Biochemist: The target is deoxyuridine 5'-triphosphate nucleotidohydrolase from Pancrustacea: MPGETGCVLRFVKTTANAFSPVKGSVKAAGFDLRSAYDYEIPARGKELVKTDLQIQLPSGCYGRVAPRSGLAWKNHIDVGAGVIDEDYRGNVGVVMFNHGETSFKVCKGDRIAQLICERIFYPQLEECKELSDTERGAGGFGSTGTN

The starting antibody Fv, numbered sequentially along each chain, is: VH: EVQLQQSGPELVKPGASVKMSCKASGYNTANNEIHWVKQKPGQGLEWIGYIDIYEDEIKYNEKFKGKATLTSDKSSSTAYMELSSLTSEDSAVYYCARPFSTGYWGQGTLVTVSA VL: DIVMTQSPATLSVTPGDRVSLSCRASQSVDIELHWYRQKSHESPRLLIKYTNDRMSGIPSRFSGSGSGSDFTLSINSVEPEDVGVYYCQNYYGGQGTFGSGTKLEIK

The two are predicted to dock like this:
């Protein structure tokens, strides 16, 4: 069972440029990912930053590549895409958007994002002619009186 | 260009304290650590520690805990190091550096401890 | 505490020689080993980061190799301008340590 007795994130460094993921503290939500190469991300631009890591997620998890809060707040760095399926064995990449007014330099070894292993369900789809009623009903977007 | 500009030389008496500065002019990057390094005349390099100018992260070499205090002012992009209870063993050139981005080092601050 | 041991302490060579400078860590530092050169009366200059990644502007005659605890800086054909003291440094686990240095001099 993930999270109890043997929840393990396995990884392989596919080139000599790769760095092991780092957990900043015992209770950190994710593992810091480090860039395998140097990049220059233009103002208002984007880049695919490679880690040169393969990963094996714990059973029942997907991987979320999330921003580092410091980079998001201070440097206007956002992470796009960011869903790694459980069976993905490609190079883990970080799509970085620079929403700032000046270029952003990524150096080899920089901590650029975090990888979070998130438990999910894999439900089967069932098409129905109708669904059961709920108290909320069709009242999305603030069902208590806002829209 | 990124530069590290250090404060000028200091001549101080034993037992006093000294505070030196390292102003970073810089580009937008993920690693904003300023590292401090001691070099006594004719001797090698000793790592003192680092401070991230924009974060509250500070690390010290155990040898320098209690001797060196690192602080910063993010509004001026300046890192500071204070050395306390000075002795002749503290006479050295002190460098600041950003080793992992471009490898820039400051020009060094000479501290001379003399009666 | 990681101890960095550099050898030899001094290396006297003739221009054109191929030389190797050794750096040994007391425990594995993976690839997080960096090489600096300090010329007389100058600040140190980073030559190679992360074992083998040569910095921009550093001549191709410089190369780094190794992993774990044993690292080498090689100079293919020494030039008179290469005189100086060479330091290795690790930054593994957020703690930095320099080696004692290898002085390279011309005979």
């Amino acid at each position: 069972m993930p999270g109890e007795t043997g929840c393990v994130l396995r990884f392989v460094k596919t080139t000599a440029n790769a760095f092991s993921p780092v957990k900043g503290s015992v209770k950190a939500a994710g593992f810091d990912l480090r860039s395998a190469y140097d990049y220059e991300i233009p103002a208002r631009g984007k880049e695919l930053v490679k880690t040169d890591l393969q990963i094996q997620l714990p059973s029942g998890c997907y991987g979320r590549v999330a921003p580092r809060s410091g980079l998001a707040w201070k440097n206007h760095i956002d992470v796009g895409a960011g869903v790694i399926d459980e069976d993905y064995r490609g190079n883990v990449g970080v799509v970085m958007f620079n929403h700032g007014e000046t270029s952003f330099k990524v150096c080899k070894g920089d901590r650029i994002a975090q990888l979070i292993c998130e438990r999910i369900f894999y439900p089967q789809l069932e098409e129905c002619k109708e669904l059961s009623d709920t108290e909320r009903g069709a009242g999305g977007f603030g069902s208590t009186g806002t829209n | 260009e990124v530069q590290l500009q250090q404060s000028g030389p200091e001549l101080v008496k034993p037992g006093a304290s000294v505070k030196m500065s390292c102003k970073a002019s810089g580009y937008n990057t993920a690693n904003n650590e300023i590292h401090w390094v001691k070099q006594k005349p004719g001797q090698g390099l000793e790592w003192i520690g680092y401070i991230d100018i924009y974060e509250d992260e500070i690390k010290y070499n155990e040898k320098f805990k209690g001797k060196a205090t690192l602080t910063s002012d993010k509004s001026s992009s300046t890192a500071y190091m204070e050395l306390s209870s000075l002795t002749s063993e503290d006479s050295a050139v002190y460098y600041c550096a950003r080793p992992f981005s471009t490898g820039y080092w400051g020009q060094g601050t000479l501290v001379t401890v003399s009666a | 505490d990681i101890v960095m041991t550099q050898s030899p302490a001094t290396l006297s060579v003739t221009p054109g020689d191929r030389v190797s400078l050794s750096c040994r860590a007391s425990q594995s530092v993976d690839i997080e080993l960096h090489w600096y050169r300090q010329k007389s009366h100058e600040s140190p200059r980073l030559l190679i980061k992360y074992t083998n990644d040569r910095m921009s502007g550093i001549p191709s005659r410089f190369s780094g190799s190794g992993s774990g605890s044993d690292f080498t800086l090689s100079i293919n054909s020494v030039e008179p301008e290469d005189v100086g003291v060479y330091y290795c440094q690790n930054y593994y686990g957020g703690q930095g340590t320099f080696g004692s240095g290898t002085k390279l001099e011309i005979k």

Structural biologist: The complexes are models, so every structure and binding outcome is predicted rather than measured.

Biochemist: Does mutating VL Asp30 to Glu, Ile31 to Asn and Asp53 to Glu hurt or help binding?

Structural biologist: It's predicted to help, making this the best design so far. In CDR-L1, Glu30 keeps the salt bridge to target Lys13 and adds a hydrogen bond to Ser20, while Asn31 only grazes the Phe19 that isoleucine packed against. In CDR-L2, Glu53 bridges to target Lys108, which aspartate scarcely reached. The longer acids probably outweigh the lost packing.

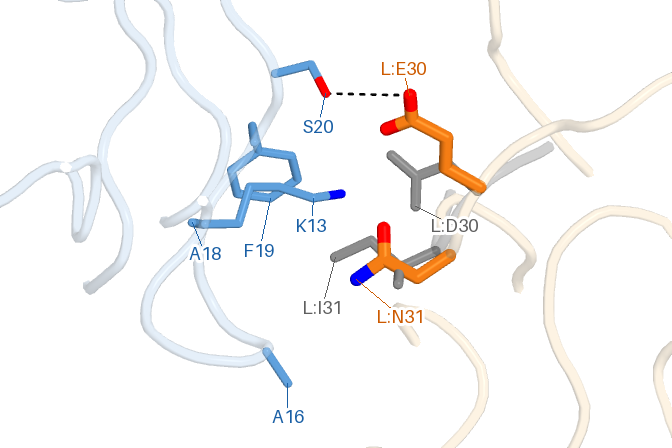
VL Asp30 to Glu and Ile31 to Asn near target Lys13, Phe19 and Ser20, with old side chains gray, new ones orange and target residues blue. The close-ups each come from a single predicted structure, whose polar contacts are dashed; only those that persist from model to model count as bonds in the text.

Biochemist: Building on that, would VL Asn31 to Leu with Tyr50 to Asn mature affinity?

Structural biologist: No, predicted affinity erodes sharply. Tyr50 lay against target Phe19 and Lys108 and hydrogen-bonded to the Lys108 backbone. The smaller asparagine only brushes them, and Leu31 adds no real packing to compensate.

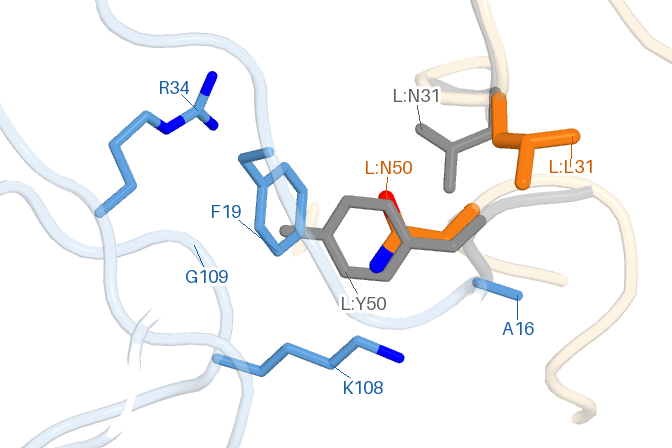
VL Tyr50 to Asn and Asn31 to Leu near target Ala16, Phe19 and Lys108.

Biochemist: Is binding better after VH Ala30 to Leu, with VL Asn31 to Gly and Tyr50 to Arg?

Structural biologist: It's predicted to be far worse. Ala30, in CDR-H1, nestled against target Leu71, Phe104 and Asp110. Leucine might crowd that spot, and arginine might repel target Lys108, but the model finds no reliable placement, so that's conjecture.

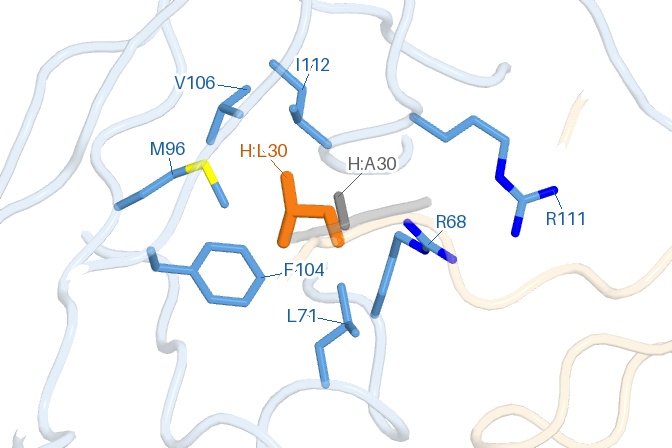
VH Ala30 to Leu near target Leu71, Phe104 and Val106.

Biochemist: What is the impact of VL Tyr91 to Asn, Gly93 to Asn and Gly94 to Tyr?

Structural biologist: Predicted binding strength increases, and this becomes the best design so far. None of these CDR-L3 positions made steady contact before. Now Tyr94 packs against target Val22, Gly24 and Arg111 and hydrogen-bonds to Asp32. Asn93 just skims Val22 and Asn91 makes no lasting contact, so the tyrosine is the likeliest contributor, though it isn't tested alone.

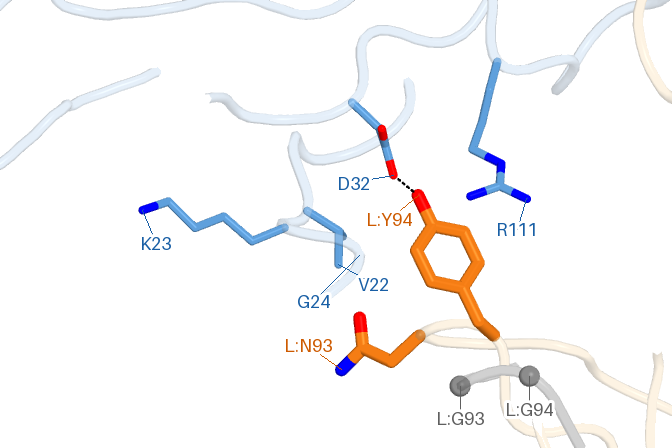
VL Gly94 to Tyr and Gly93 to Asn near target Val22, Asp32 and Arg111.

Biochemist: With VH Asn28 to Asp, Thr29 to Pro and Ala30 to Gly, does that design become less sticky?

Structural biologist: Yes, less sticky in the prediction. All three original residues hydrogen-bonded to the backbone of target Lys105, and Asn28 also bonded to Asn75 and Ser103. Those bonds vanish, proline having no amide hydrogen to offer, and Gly30 makes only glancing contacts. Asp28's new salt bridge to target Lys74 apparently can't compensate.

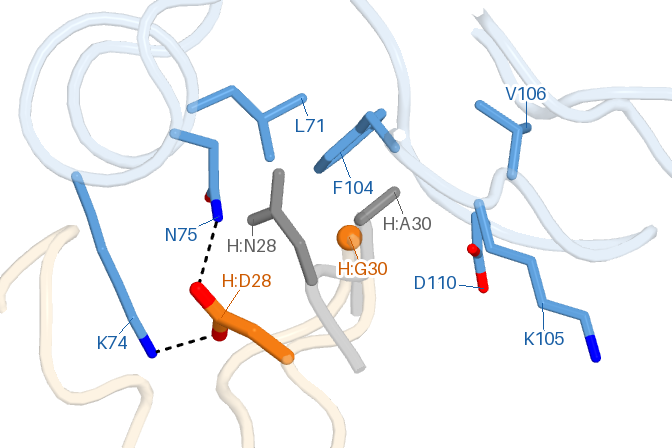
VH Ala30 to Gly and Asn28 to Asp near target Lys74, Asn75 and Lys105.

Biochemist: Does VH Ala30 to Val, with VL Glu53 to Tyr and Asn91 to Asp, hurt or help?

Structural biologist: It hurts predicted binding badly. Val30 adds packing against target Leu71 but loses the backbone bond to Lys105. Tyr53 gives up the salt bridge to target Lys108, suggesting that charge matters there. Position 91 still has no steady contact.

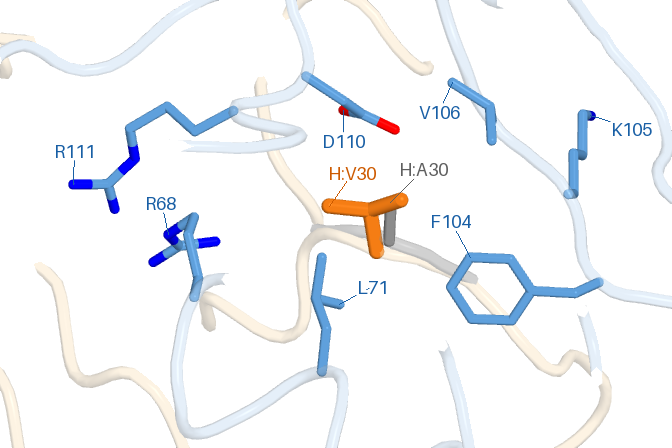
VH Ala30 to Val near target Leu71, Phe104 and Lys105.

Biochemist: Would VH Ala30 to Lys and Asp52 to Gln, with VL Lys49 to Tyr, count as affinity maturation?

Structural biologist: No, computed affinity falls steeply. Lys30 bridges to target Asp110 but sacrifices alanine's packing and backbone bond, while VH Asn28 loses target Asn75, Ser103 and Phe104. The long lysine may displace the loop. Positions 52 and 49 have little contact before or after.

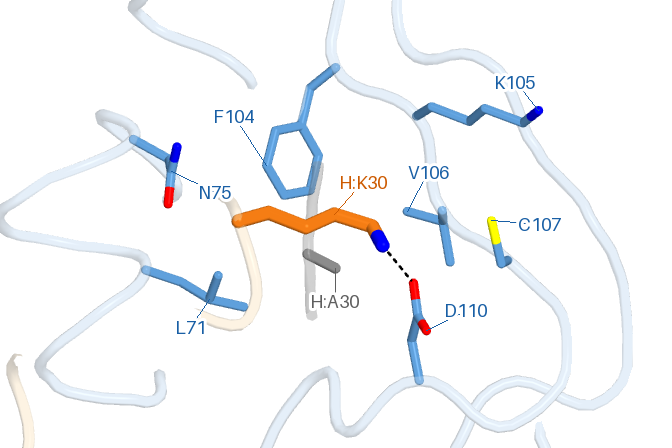
VH Ala30 to Lys near target Phe104, Lys105 and Asp110.

Biochemist: Is binding better after VL Tyr50 to Gln and Asn93 to Tyr, or not?

Structural biologist: Not better; it's modelled as worse. Gln50 still rests against target Phe19 but loses both the packing and the hydrogen bond at Lys108. Tyr93 sits more firmly on target Val22, seemingly too small a gain to offset that.

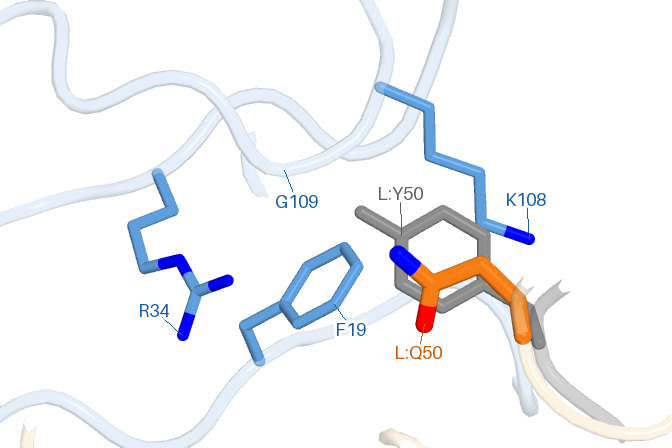
VL Tyr50 to Gln near target Phe19 and Lys108.

Biochemist: How do VH Ala30 to Lys and VL Tyr50 to Met affect binding strength?

Structural biologist: Predicted strength decreases greatly. These replace the alanine against target Phe104 and Val106 and the ring against Phe19 and Lys108. The complex is too uncertain to read new contacts or apportion blame.

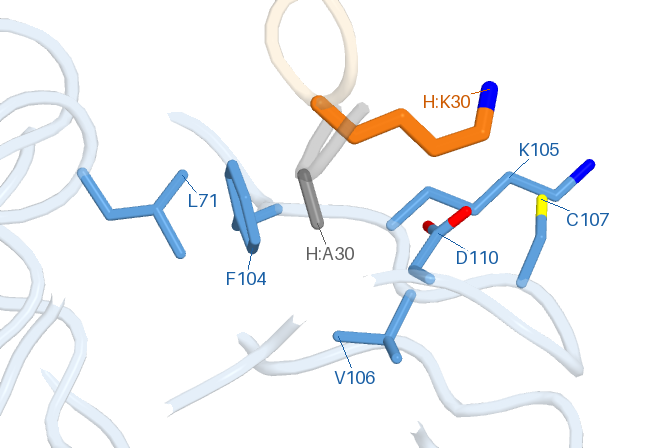
VH Ala30 to Lys near target Phe104, Val106 and Asp110.

Biochemist: Do VH Ala30 to Val and VL Glu30 to Asp and Asn93 to Gly make it less sticky?

Structural biologist: Yes, it's expected to be less sticky. Val30 keeps the backbone bond this time and adds target Leu71, so its contacts don't explain the decline. The shorter VL Asp30 holds target Lys13 but loses Ser20, which may contribute, and Gly93 gives up a faint touch on Val22.

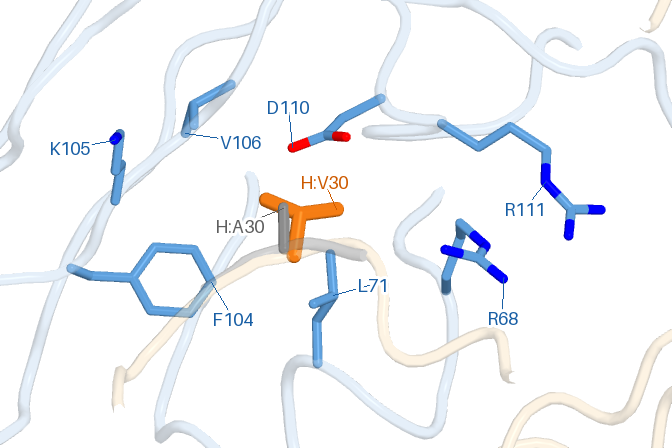
VH Ala30 to Val near target Leu71, Lys105 and Val106.

Biochemist: Do VH Tyr54 to Ile and Thr102 to Pro hurt or help?

Structural biologist: They help in the prediction, giving a new best design so far. In CDR-H2, tyrosine packed against only target Lys74, whereas the compact, branched isoleucine also fits against Gly70 and Leu71 on that helix. Pro102, like the threonine, makes no steady contact, but may shape CDR-H3, where Ser101 now hydrogen-bonds to target Asp110. Either could be responsible. The gain comes despite VH Thr29 losing target Lys105 and VL Tyr50 shifting from Lys108 to Gly109.

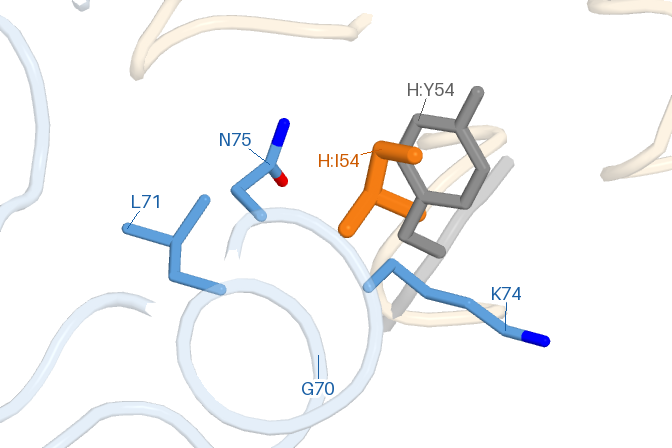
VH Tyr54 to Ile near target Gly70, Leu71 and Lys74.

Biochemist: From there, would VH Asn28 to Asp, Asn31 to Ala and Glu57 to Leu mature affinity?

Structural biologist: No, modelled affinity declines. Asp28 keeps its backbone bond but swaps target Asn75 for Thr102, and Ala31 loses most of its contact with Asp110. Leu57 cannot keep glutamate's salt bridge to target Arg111. VH Asp52 picks up that arginine, apparently without making up the difference.

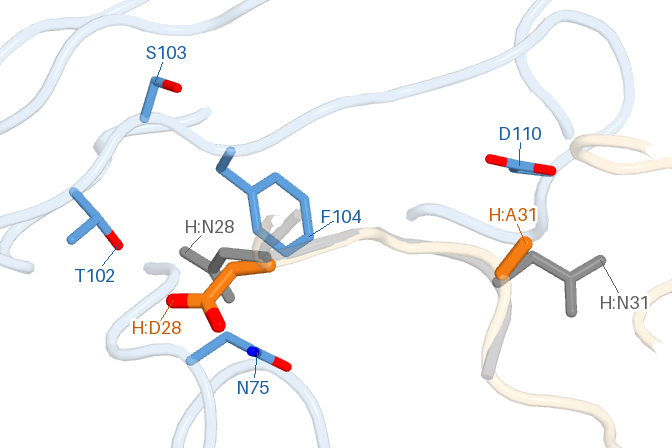
VH Asn28 to Asp and Asn31 to Ala near target Asn75, Thr102 and Asp110.

Biochemist: Is binding better after VH Asp52 to Glu and Glu57 to Gly, with VL Glu30 to Arg?

Structural biologist: No, the prediction is much worse. Glu52 keeps the bridge to target Arg68 and adds Arg111, which Gly57 abandons. VL Arg30 puts a positive charge beside target Lys13, where glutamate had a salt bridge, and loses Ser20. That repulsion is a plausible cause.

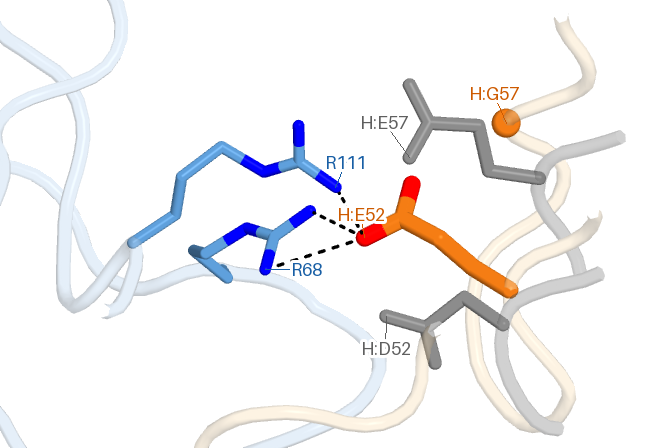
VH Asp52 to Glu and Glu57 to Gly near target Arg68 and Arg111.

Biochemist: What do VH Glu33 to Met and VL Glu32 to Arg do to binding strength?

Structural biologist: Computed strength drops a long way. Met33 loses the salt bridge to target Arg111, and Arg32 loses the one to Arg34. Arg32 keeps Phe19 and bonds to the target's Ala18 backbone, but sits near the like-charged Lys13. This basic surface seems to need its acidic partners.

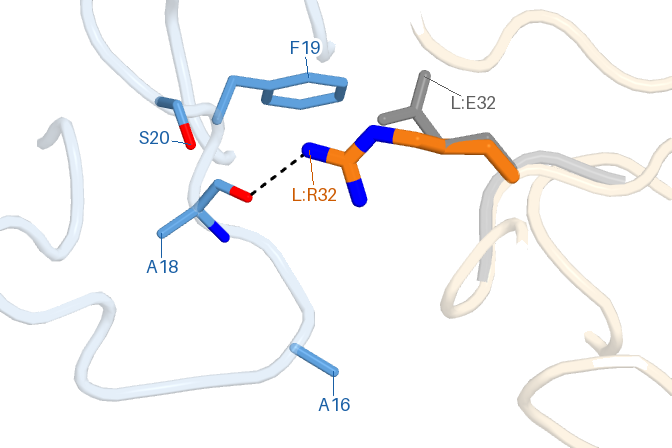
VL Glu32 to Arg near target Ala18 and Phe19, with the old binder laid onto the new pose.

Biochemist: Which design is best overall?

Structural biologist: The one carrying VH Ile54 and Pro102 with VL Glu30, Asn31, Glu53, Asn91, Asn93 and Tyr94. It has a confidently modelled interface and is predicted to bind far better than the start: VH: EVQLQQSGPELVKPGASVKMSCKASGYNTANNEIHWVKQKPGQGLEWIGYIDIIEDEIKYNEKFKGKATLTSDKSSSTAYMELSSLTSEDSAVYYCARPFSPGYWGQGTLVTVSA VL: DIVMTQSPATLSVTPGDRVSLSCRASQSVENELHWYRQKSHESPRLLIKYTNERMSGIPSRFSGSGSGSDFTLSINSVEPEDVGVYYCQNNYNYQGTFGSGTKLEIK

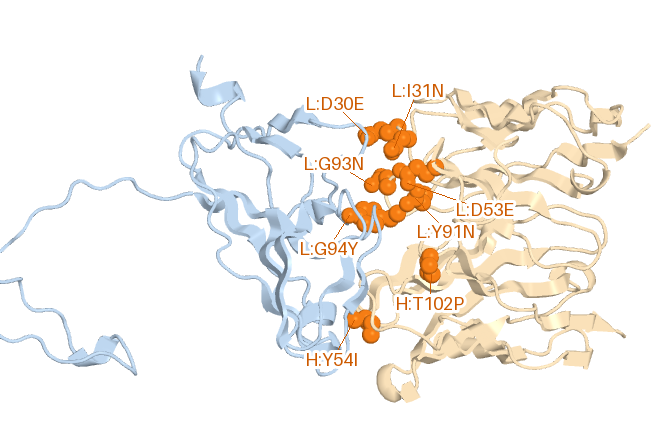
The final complex, with the target pale blue, the binder pale orange and side chains that differ from the start as orange spheres.

Biochemist: So what does this target want?

Structural biologist: The predictions favor acids facing its basic residues: VL Glu30, Glu32 and Glu53 for target Lys13, Arg34 and Lys108, VH Asp52 and Glu55 for Arg68, and VH Glu33 and Glu57 for Arg111. They favor tyrosines at VL 50 and 94, against target Phe19 and Val22, and a compact hydrophobe at VH 54. VH Asn28 and a small Ala30 hold CDR-H1 against the target's Lys105 backbone.

The mutations come in groups, so individual roles are inferred. Still, the predictions argue against positive charges near target Lys13, removing those acids, replacing VL Tyr50, or making VH Ala30 larger or smaller.